# Redesigning a nanobody against a DUF1902 domain protein

The target is a DUF1902 domain-containing protein from Nitrobacteraceae: MSPLVIRVDYDEEAGVWVAQSDQIPLVTEADTFEILYRKMPDLIQDVLADNGDPRAGADVPFELITQSNAKPRFRVA

The binder is a nanobody, numbered straight along the chain, and its starting sequence is: QVQLVETGGGLVQAGGSLRLSCAASGNISSFDTFGWFRQAPGKQRELVAAILRSGRLVYADSVKGRFTISRDNTKGSVYLQMNSLKPEDTAVYYCAAFNDSLAIGRYGYWGRGTQVTVSS

Predicted complex (target, then binder):
Amino acid sequence: MSPLVIRVDYDEEAGVWVAQSDQIPLVTEADTFEILYRKMPDLIQDVLADNGDPRAGADVPFELITQSNAKPRFRVA
Amino acid sequence: QVQLVETGGGLVQAGGSLRLSCAASGNISSFDTFGWFRQAPGKQRELVAAILRSGRLVYADSVKGRFTISRDNTKGSVYLQMNSLKPEDTAVYYCAAFNDSLAIGRYGYWGRGTQVTVSS
């Protein structure tokens, strides 16, 4: 079974990491990526249970996917 | 105890608009995250839009530019303005409230849902 995909993006205006999923009705934010990662197991289980998903209570693999750009910057020498 | 009640659903022709409202009964002062979700027959419930604790708005890719989530902070009501509706938007729409803070972010409440049907 494929891992649940959790899309994660940093919101520079709000200063938080935002997570959402297209596979389960999950949305959340956290101040740091570490906090976001650590909250995922319990949050995923809560969302699965609230929605009657048969995966609730079993081991559920997930992955956090984020994308960014390595934008060029200029330095003054 | 908190109960959420969705209103504003109905039948509408494609291209039309609807405004969903979510009212809460009970004390919602401890909730910091609000959202609209939808579930079509035979499919899992999916996120439509949310207002996060930071005030940041999140939308599903499929509704960006057409739907707008908003909140009346004085009444605690949450709204979803749905424009340019398509048949694929047909679903039961649910309002939800969450405590997303690290200390209390494990609990959420869901409304009973309101049917939205978009005819071609």

Both the structures and the verdicts on binding below are computed, the verdicts from how well each modelled interface rates, and nothing here has been measured.

## A50Y/L52K

This variant changes two CDR2 residues at once, alanine 50 to tyrosine and leucine 52 to lysine. For the A50Y/L52K variant, the interface with the target is predicted to bind much worse, so the starting design remains the parent sequence. In the parent, the binder's A50 rests against the target's V27, while L52 covers V18, V27 and E29. The model can't place either new side chain reliably, so the replacement contacts are unknown. A likely problem is that lysine puts a charge where leucine met two valines, but tyrosine's bulk changes at the same time, and the two effects can't be separated.

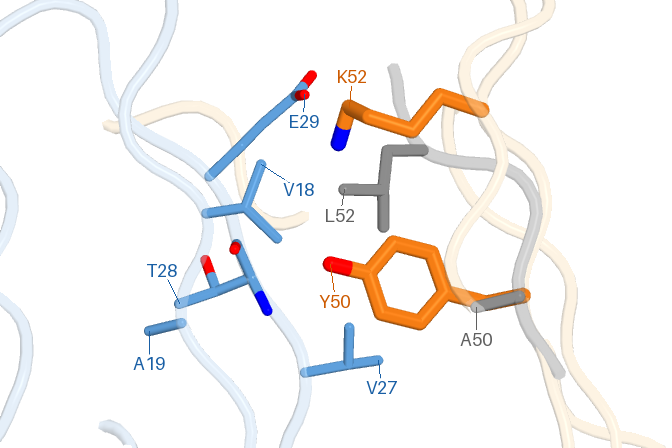
A50Y and L52K laid onto the parent's pose, with the old side chains in gray, the new ones in orange and the target's V18, A19, V27, T28 and E29 in blue. Here and below, any dashes link polar atoms that lie close in one sampled model; the description keeps to bonds found in a majority of the models.

## S54G

Here serine 54, also in CDR2, becomes glycine. For the S54G variant, binding to the target probably deteriorates, and the parent sequence is unchanged. The binder's S54 sits against the target's V16 and hydrogen-bonds to E29 through both its backbone and its side chain. Glycine has no side chain to offer, which may be why the substitution costs so much. The modelled position of G54 is too uncertain to show whether the backbone bond survives.

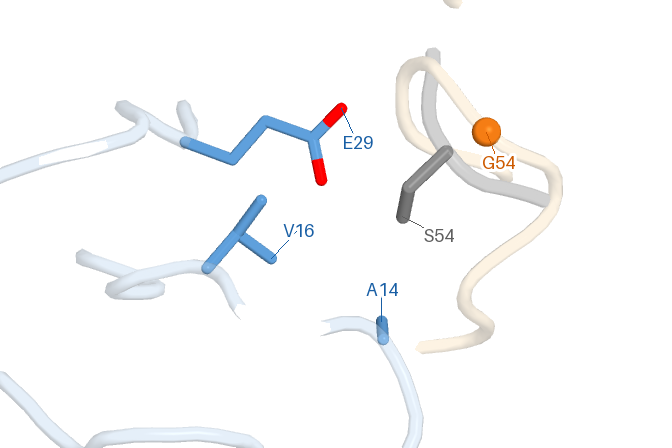
S54G laid onto the parent's pose, near the target's A14, V16 and E29.

## L52Q

This variant returns to position 52, this time with glutamine alone. The L52Q variant's affinity for the target is estimated to be lower than that of the parent sequence, which stays in place. The leucine being replaced lies over the target's V18 and V27 and also touches E29. Glutamine is similar in length but polar, and it is probably a poorer partner for the two valines. Its own contacts can't be read, because the model is unsure of the pose.

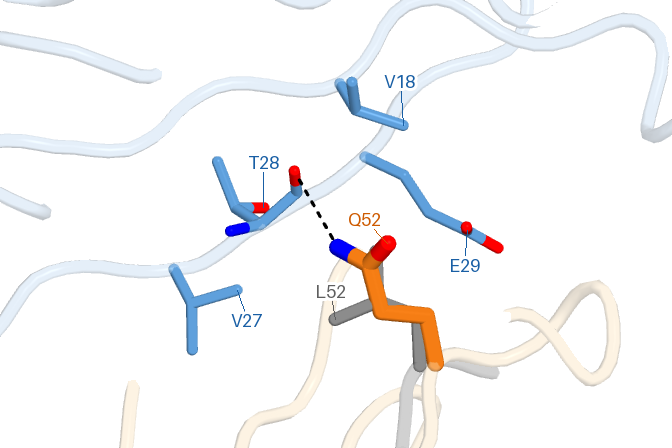
L52Q beside the target's V18, V27, T28 and E29.

## F31S/R106L

Two loops change together here: phenylalanine 31 in CDR1 becomes serine, and arginine 106 in CDR3 becomes leucine. For the F31S/R106L variant, the interface with the target is predicted to bind better, and both substitutions are carried into the new parent sequence. Position 31 has no lasting contact with the target before or after. At position 106, arginine only grazes the target's D46, and leucine only grazes L43.

Other changes look unhelpful, if anything: the binder's K64 comes close to the target's R7, which has the same charge, and D100 loses a backbone hydrogen bond to K39. Leucine's nonpolar side chain may suit L43, but the contacts are too faint to explain the gain, and the pair can't be split.

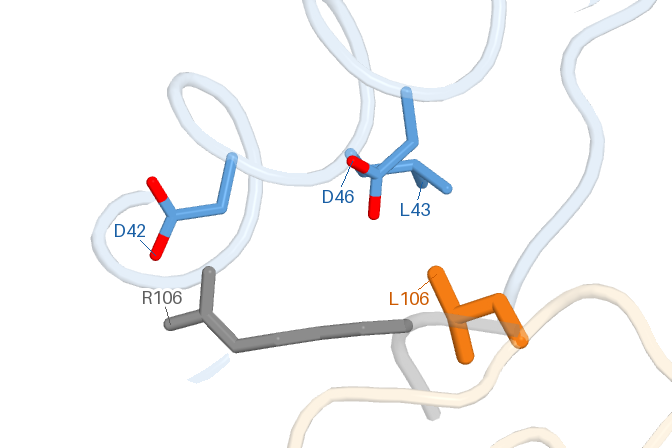
R106L near the target's D42, L43 and D46.

## I104S/G108S

Both substitutions are in CDR3, and each introduces a serine, at positions 104 and 108. For the I104S/G108S variant, binding to the target probably improves, and both serines join the parent sequence. Isoleucine 104 has only a slight contact with the target's D46, and serine 104 has none that lasts. Glycine 108 touches nothing steadily, whereas serine 108 lightly meets D50. Nearby, the binder's framework residue W110 gains a hydrogen bond to that same D50. A small polar residue is plausibly at home beside an aspartate, though the credit belongs to the pair.

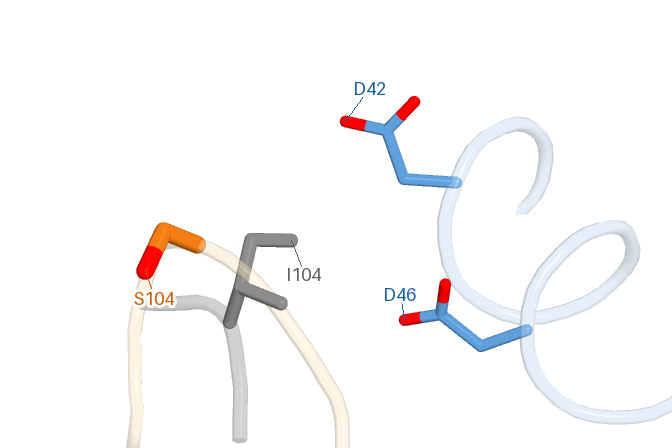
I104S near the target's D42 and D46.

## S54G in the new parent

The serine-to-glycine substitution at position 54 is now made in the updated parent sequence. The S54G variant's affinity for the target is estimated to be much lower than that of the parent sequence, which is kept. The contacts at stake are the same as before: packing against the target's V16, and hydrogen bonds to E29 from both the backbone and the side chain of S54. Again the model doesn't settle on a reliable pose for the glycine. The loss of the serine side chain remains the simplest explanation, and it appears to matter in both backgrounds.

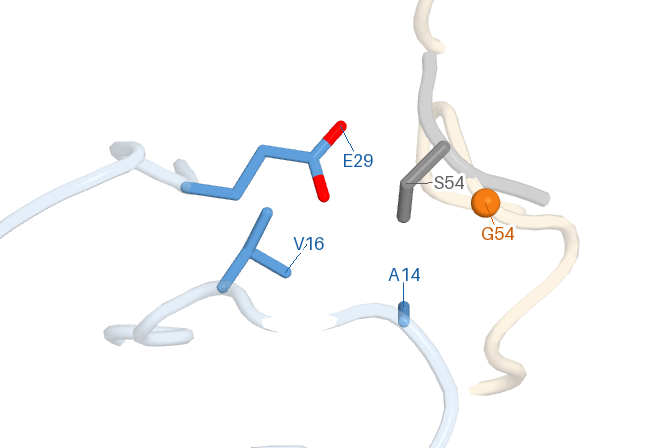
S54G in the updated parent, near the target's A14, V16 and E29.

## L52V/G105E

This variant shortens leucine 52 to valine and turns glycine 105, in CDR3, into glutamate. For the L52V/G105E variant, the interface with the target is predicted to bind much worse, and neither substitution is kept. Valine 52 still touches the target's V18 and E29 but no longer reaches V27. Residue 105 only brushes D46, both before and after.

Next door, the binder's R53 trades its backbone hydrogen bond to E29 for packing against it, and S54 lets go of V16. Valine is smaller than leucine and may fill the site less well, while glutamate brings a negative charge towards an aspartate. Either could contribute.

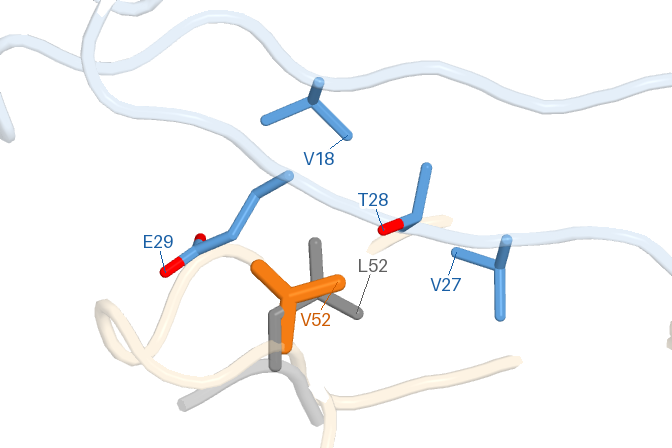
L52V beside the target's V18, V27, T28 and E29.

## L52D/S108D

Two aspartates go in here, one at position 52 in CDR2 and one at position 108 in CDR3. For the L52D/S108D variant, binding to the target probably deteriorates sharply, and the parent sequence stands. The parent's L52 packs on the target's V18, V27 and E29, and its S108 lightly touches D50. The model places neither aspartate with confidence. Both new charges would sit near target acids, E29 in one case and D50 in the other, so repulsion is a reasonable suspicion, but the variant doesn't show which site matters more.

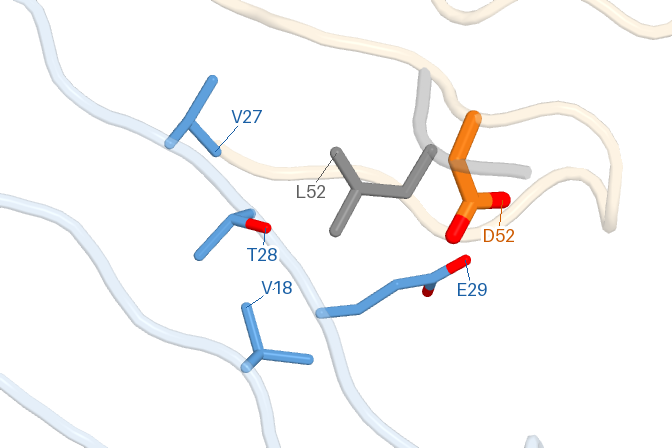
L52D laid onto the parent's pose, beside the target's V18, V27, T28 and E29.

## R53A

Arginine 53, in CDR2, is cut back to alanine. The R53A variant's affinity for the target is estimated to be close to that of the parent sequence, and the arginine is retained. In the parent, R53 forms a salt bridge with the target's E29 and a backbone hydrogen bond to the same residue. Alanine loses the salt bridge but keeps the backbone bond. The arginine's charge therefore seems to add little here, even with an acid beside it.

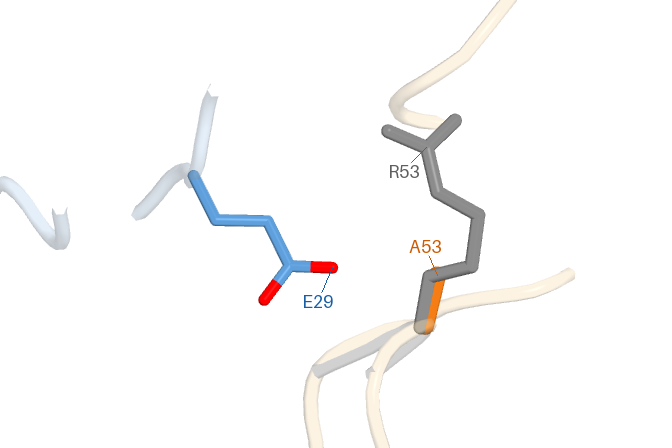
R53A beside the target's E29.

## S54L

Serine 54 is replaced by leucine, a larger and nonpolar residue. For the S54L variant, the interface with the target is predicted to bind much worse, so serine stays. The parent's S54 combines packing on the target's V16 with backbone and side-chain hydrogen bonds to E29. Leucine's side chain can't hydrogen-bond, and its extra size may not fit a site occupied by serine. The modelled pose is too unsure to say which contacts remain.

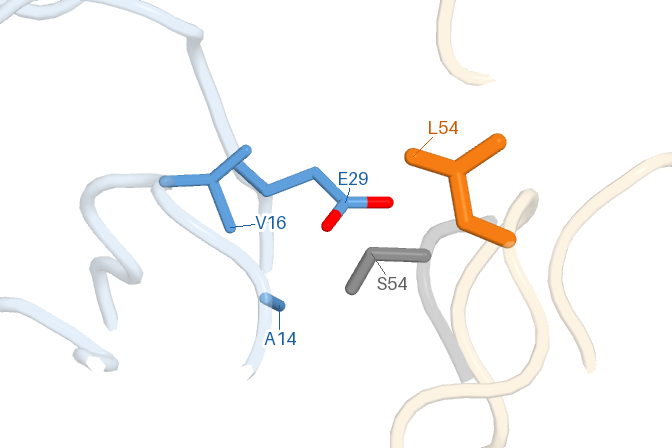
S54L near the target's A14, V16 and E29.

## R53F

Position 53 now receives phenylalanine. For the R53F variant, binding to the target probably deteriorates greatly, and the parent sequence keeps its arginine. The contacts listed for F53 match those of the alanine variant: the salt bridge to the target's E29 is gone, and the backbone hydrogen bond to E29 remains. Since alanine is tolerated, the missing salt bridge can't be the whole reason. A large, nonpolar aromatic ring next to a charged glutamate is the likelier burden, although the contacts don't show it directly.

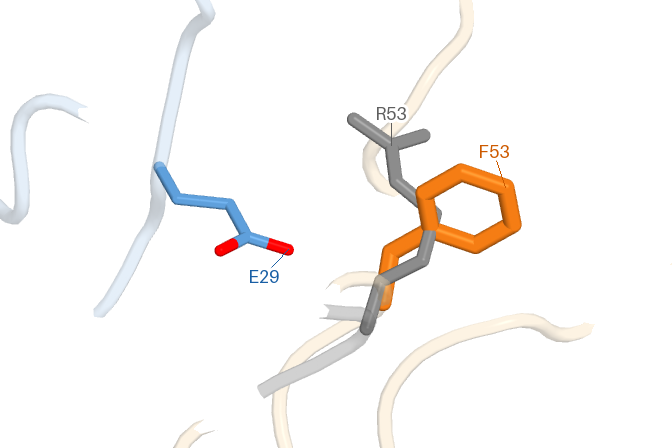
R53F beside the target's E29.

## L52R

Leucine 52 becomes arginine, with no other change. The L52R variant's affinity for the target is estimated to be much lower than that of the parent sequence, which is retained. Arginine does find partners, with a salt bridge to the target's D11 and packing on D11 and V18. However, the whole pose shifts. The binder's A50 leaves V27, S54 leaves V16, and R56 loses its salt bridge with D9. In exchange, R45 packs on N51, and W110 packs on P25 and D50. One new charge pair probably can't repay the loss of a nonpolar side chain and the contacts around it.

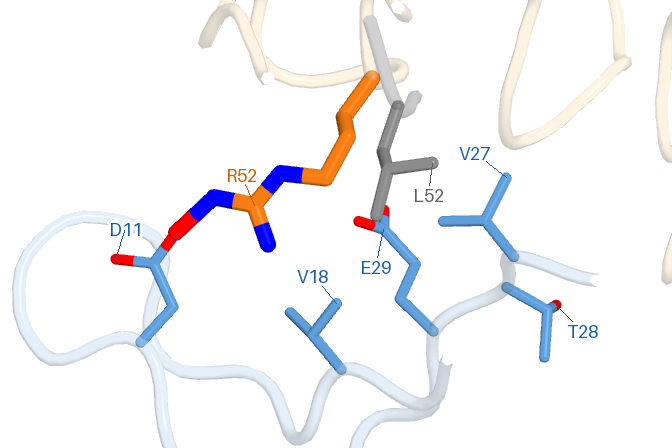
L52R beside the target's D11, V18, V27, T28 and E29.

## R56K

Arginine 56, in CDR2, becomes lysine, which preserves the positive charge. For the R56K variant, the interface with the target is predicted to bind worse, and the arginine stays. In the parent, R56 forms salt bridges with both D9 and D11 of the target and packs on V18. Lysine keeps the salt bridge to D11 and packs on that residue, but loses D9 and V18. Arginine's larger charged group is probably better able to serve two acids at once.

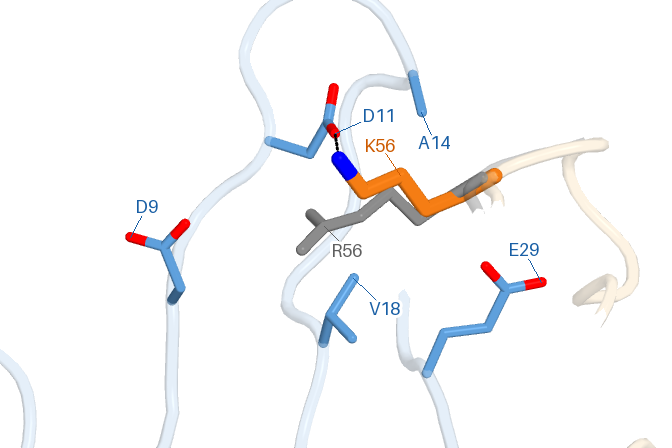
R56K near the target's D9, D11, A14, V18 and E29.

## S54H/R56K

The same lysine at position 56 is now paired with histidine at position 54. For the S54H/R56K variant, binding to the target probably deteriorates severely, and neither substitution is carried forward. Histidine 54 looks well connected: it hydrogen-bonds to the target's D11 and E29 and packs on A14, V16 and E29. Lysine 56 keeps D11 and V18 but again misses D9.

The cost appears elsewhere. The binder's L52 and V58 both come off V27, W110 loses its hydrogen bond to D50, and D100 moves near E29, which has the same charge. R53 does gain packing on E29. The bulkier histidine may disturb its neighbors, but lysine was already unfavorable by itself, so the blame is shared.

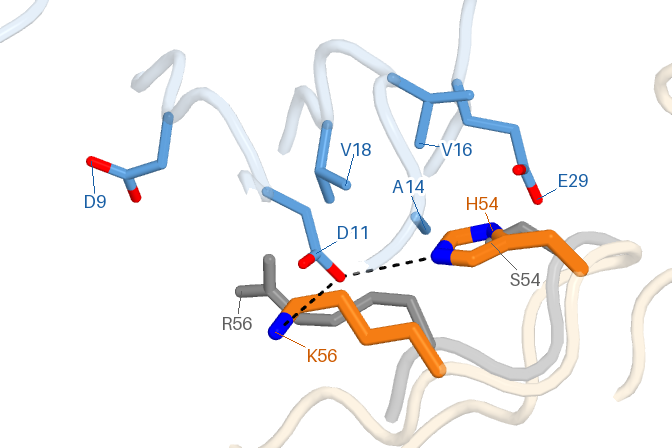
S54H and R56K near the target's D9, D11, A14, V16, V18 and E29.

## Y107K

Tyrosine 107, in CDR3, becomes lysine. The Y107K variant's affinity for the target is estimated to be higher than that of the parent sequence, and lysine 107 is carried forward. Neither residue makes a lasting contact of its own. The differences lie around it: the binder's F98 now packs on the target's V27, D100 on L43, and L106 on V47, while D100 gives up its packing on T28. A positive charge may be welcome near a target surface rich in acids, but with no direct contact this is only a tentative reading.

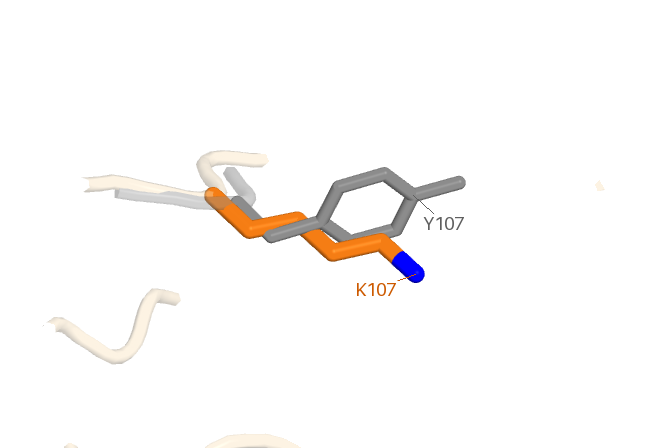
Y107K in CDR3, with no target residue close enough to be drawn.

## S54N

Serine 54 becomes asparagine, another polar residue. For the S54N variant, the interface with the target is predicted to bind much worse, and serine remains in the parent sequence. Asparagine could in principle hydrogen-bond to the target's E29 as serine does, so polarity alone doesn't seem to be enough. Its larger size is a plausible difficulty beside V16. The model's placement of N54 is too uncertain to test that idea.

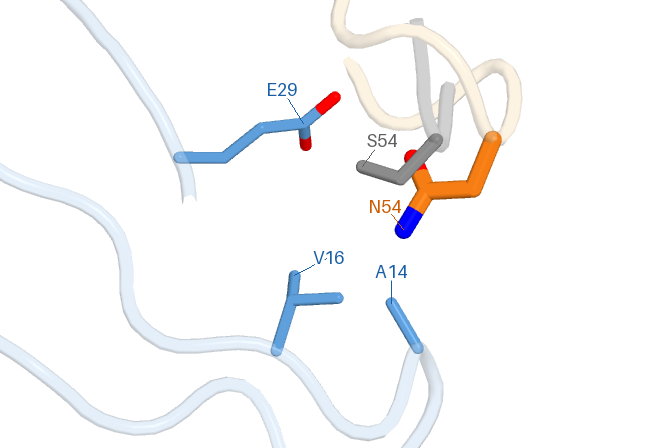
S54N near the target's A14, V16 and E29.

## D100M

Aspartate 100, in CDR3, becomes methionine. For the D100M variant, binding to the target probably deteriorates drastically, and aspartate stays. The parent's D100 hydrogen-bonds to the target's T28, forms a salt bridge with K39 and packs on L43. Methionine keeps only the packing on L43, and the binder's F98 also comes away from V27. The loss of the negative charge facing K39 is a likely cause.

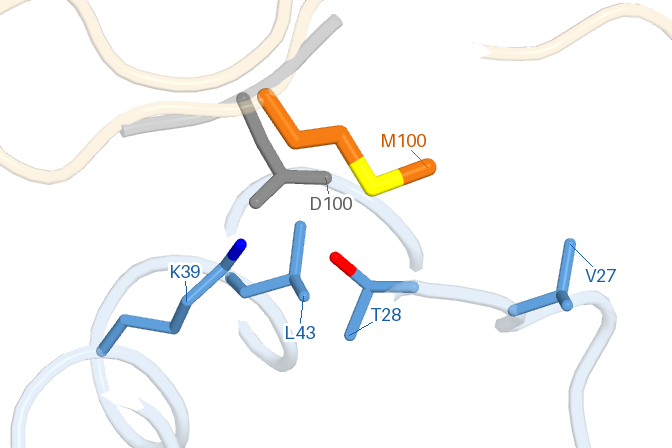
D100M near the target's V27, T28, K39 and L43.

## D100E/L106D

In this variant, aspartate 100 is lengthened to glutamate, and leucine 106 becomes aspartate. The D100E/L106D variant's affinity for the target is estimated to be much lower than that of the parent sequence, which is unchanged. Glutamate 100 preserves the hydrogen bond to the target's T28 and the salt bridge with K39, but not the packing on L43.

Position 106 loses more. Leucine packs on L43, D46, V47 and D50 and makes a backbone hydrogen bond to D46, whereas aspartate holds nothing steadily. F98 also leaves V27, and W110 loses its bond to D50. An acid placed among D46 and D50 probably meets repulsion, though the glutamate may contribute too.

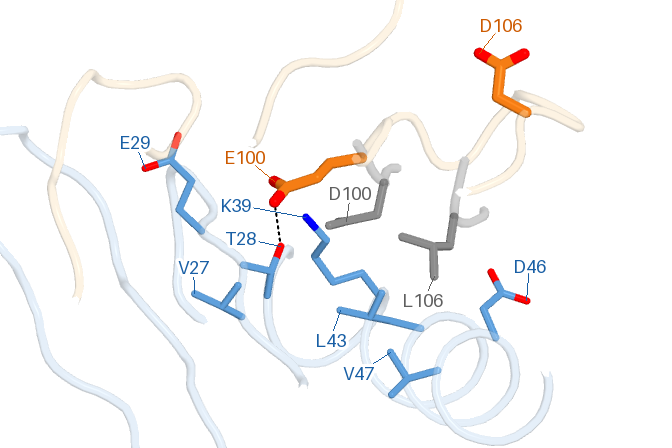
D100E and L106D near the target's V27, T28, E29, K39, L43, D46 and V47.

## The best design

The best design overall is the Y107K variant, which combines F31S, I104S, R106L, Y107K and G108S. Its predicted affinity is much higher than that of the starting nanobody, and its sequence is: QVQLVETGGGLVQAGGSLRLSCAASGNISSSDTFGWFRQAPGKQRELVAAILRSGRLVYADSVKGRFTISRDNTKGSVYLQMNSLKPEDTAVYYCAAFNDSLASGLKSYWGRGTQVTVSS

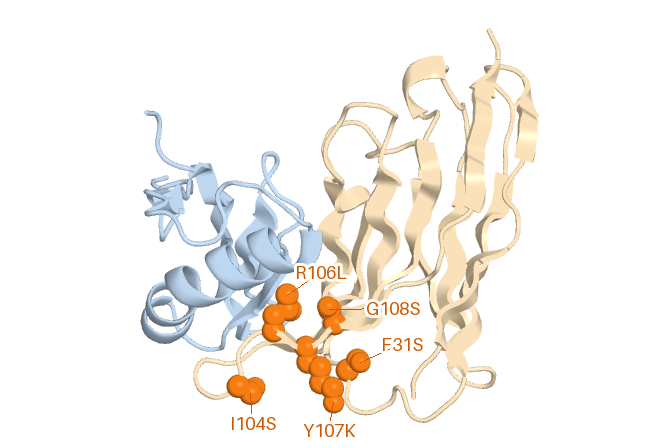
The whole final complex, with the target in pale blue, the binder in pale orange and the side chains that differ from the start shown as orange spheres.

## What this target wants from a binder

The predictions favor a nonpolar center facing the target's V18 and V27. Leucine at binder position 52 is the key residue there: glutamine and arginine are each unfavorable by themselves, and lysine, valine and aspartate are unfavorable in combination with other changes. L47, A50, V58 and F98 also gather around V27 in the final model.

Beside that center, position 54 favors serine, small and able to hydrogen-bond to E29. Glycine, leucine and asparagine all weaken predicted binding, as does histidine when paired with R56K. Position 53 is more forgiving, since alanine does about as well as arginine, but phenylalanine is best avoided.

Charge needs to be matched to its surroundings. Arginine at 56 is favored over lysine, apparently because it engages both D9 and D11. Aspartate at 100 suits T28 and K39, and methionine there is strongly disfavored; glutamate is unresolved, having been tried only together with L106D.

Along the target's helix residues L43, D46, V47 and D50, the final model uses leucine at 106, with S108 and W110 hydrogen-bonding to D50. Extra acids facing this stretch look risky, though each was tested only alongside another change. Lysine at 107 is favored on its own evidence, even without a direct contact. The serines at 31, 104 and 108 arrived in pairs of changes, so their individual value remains open.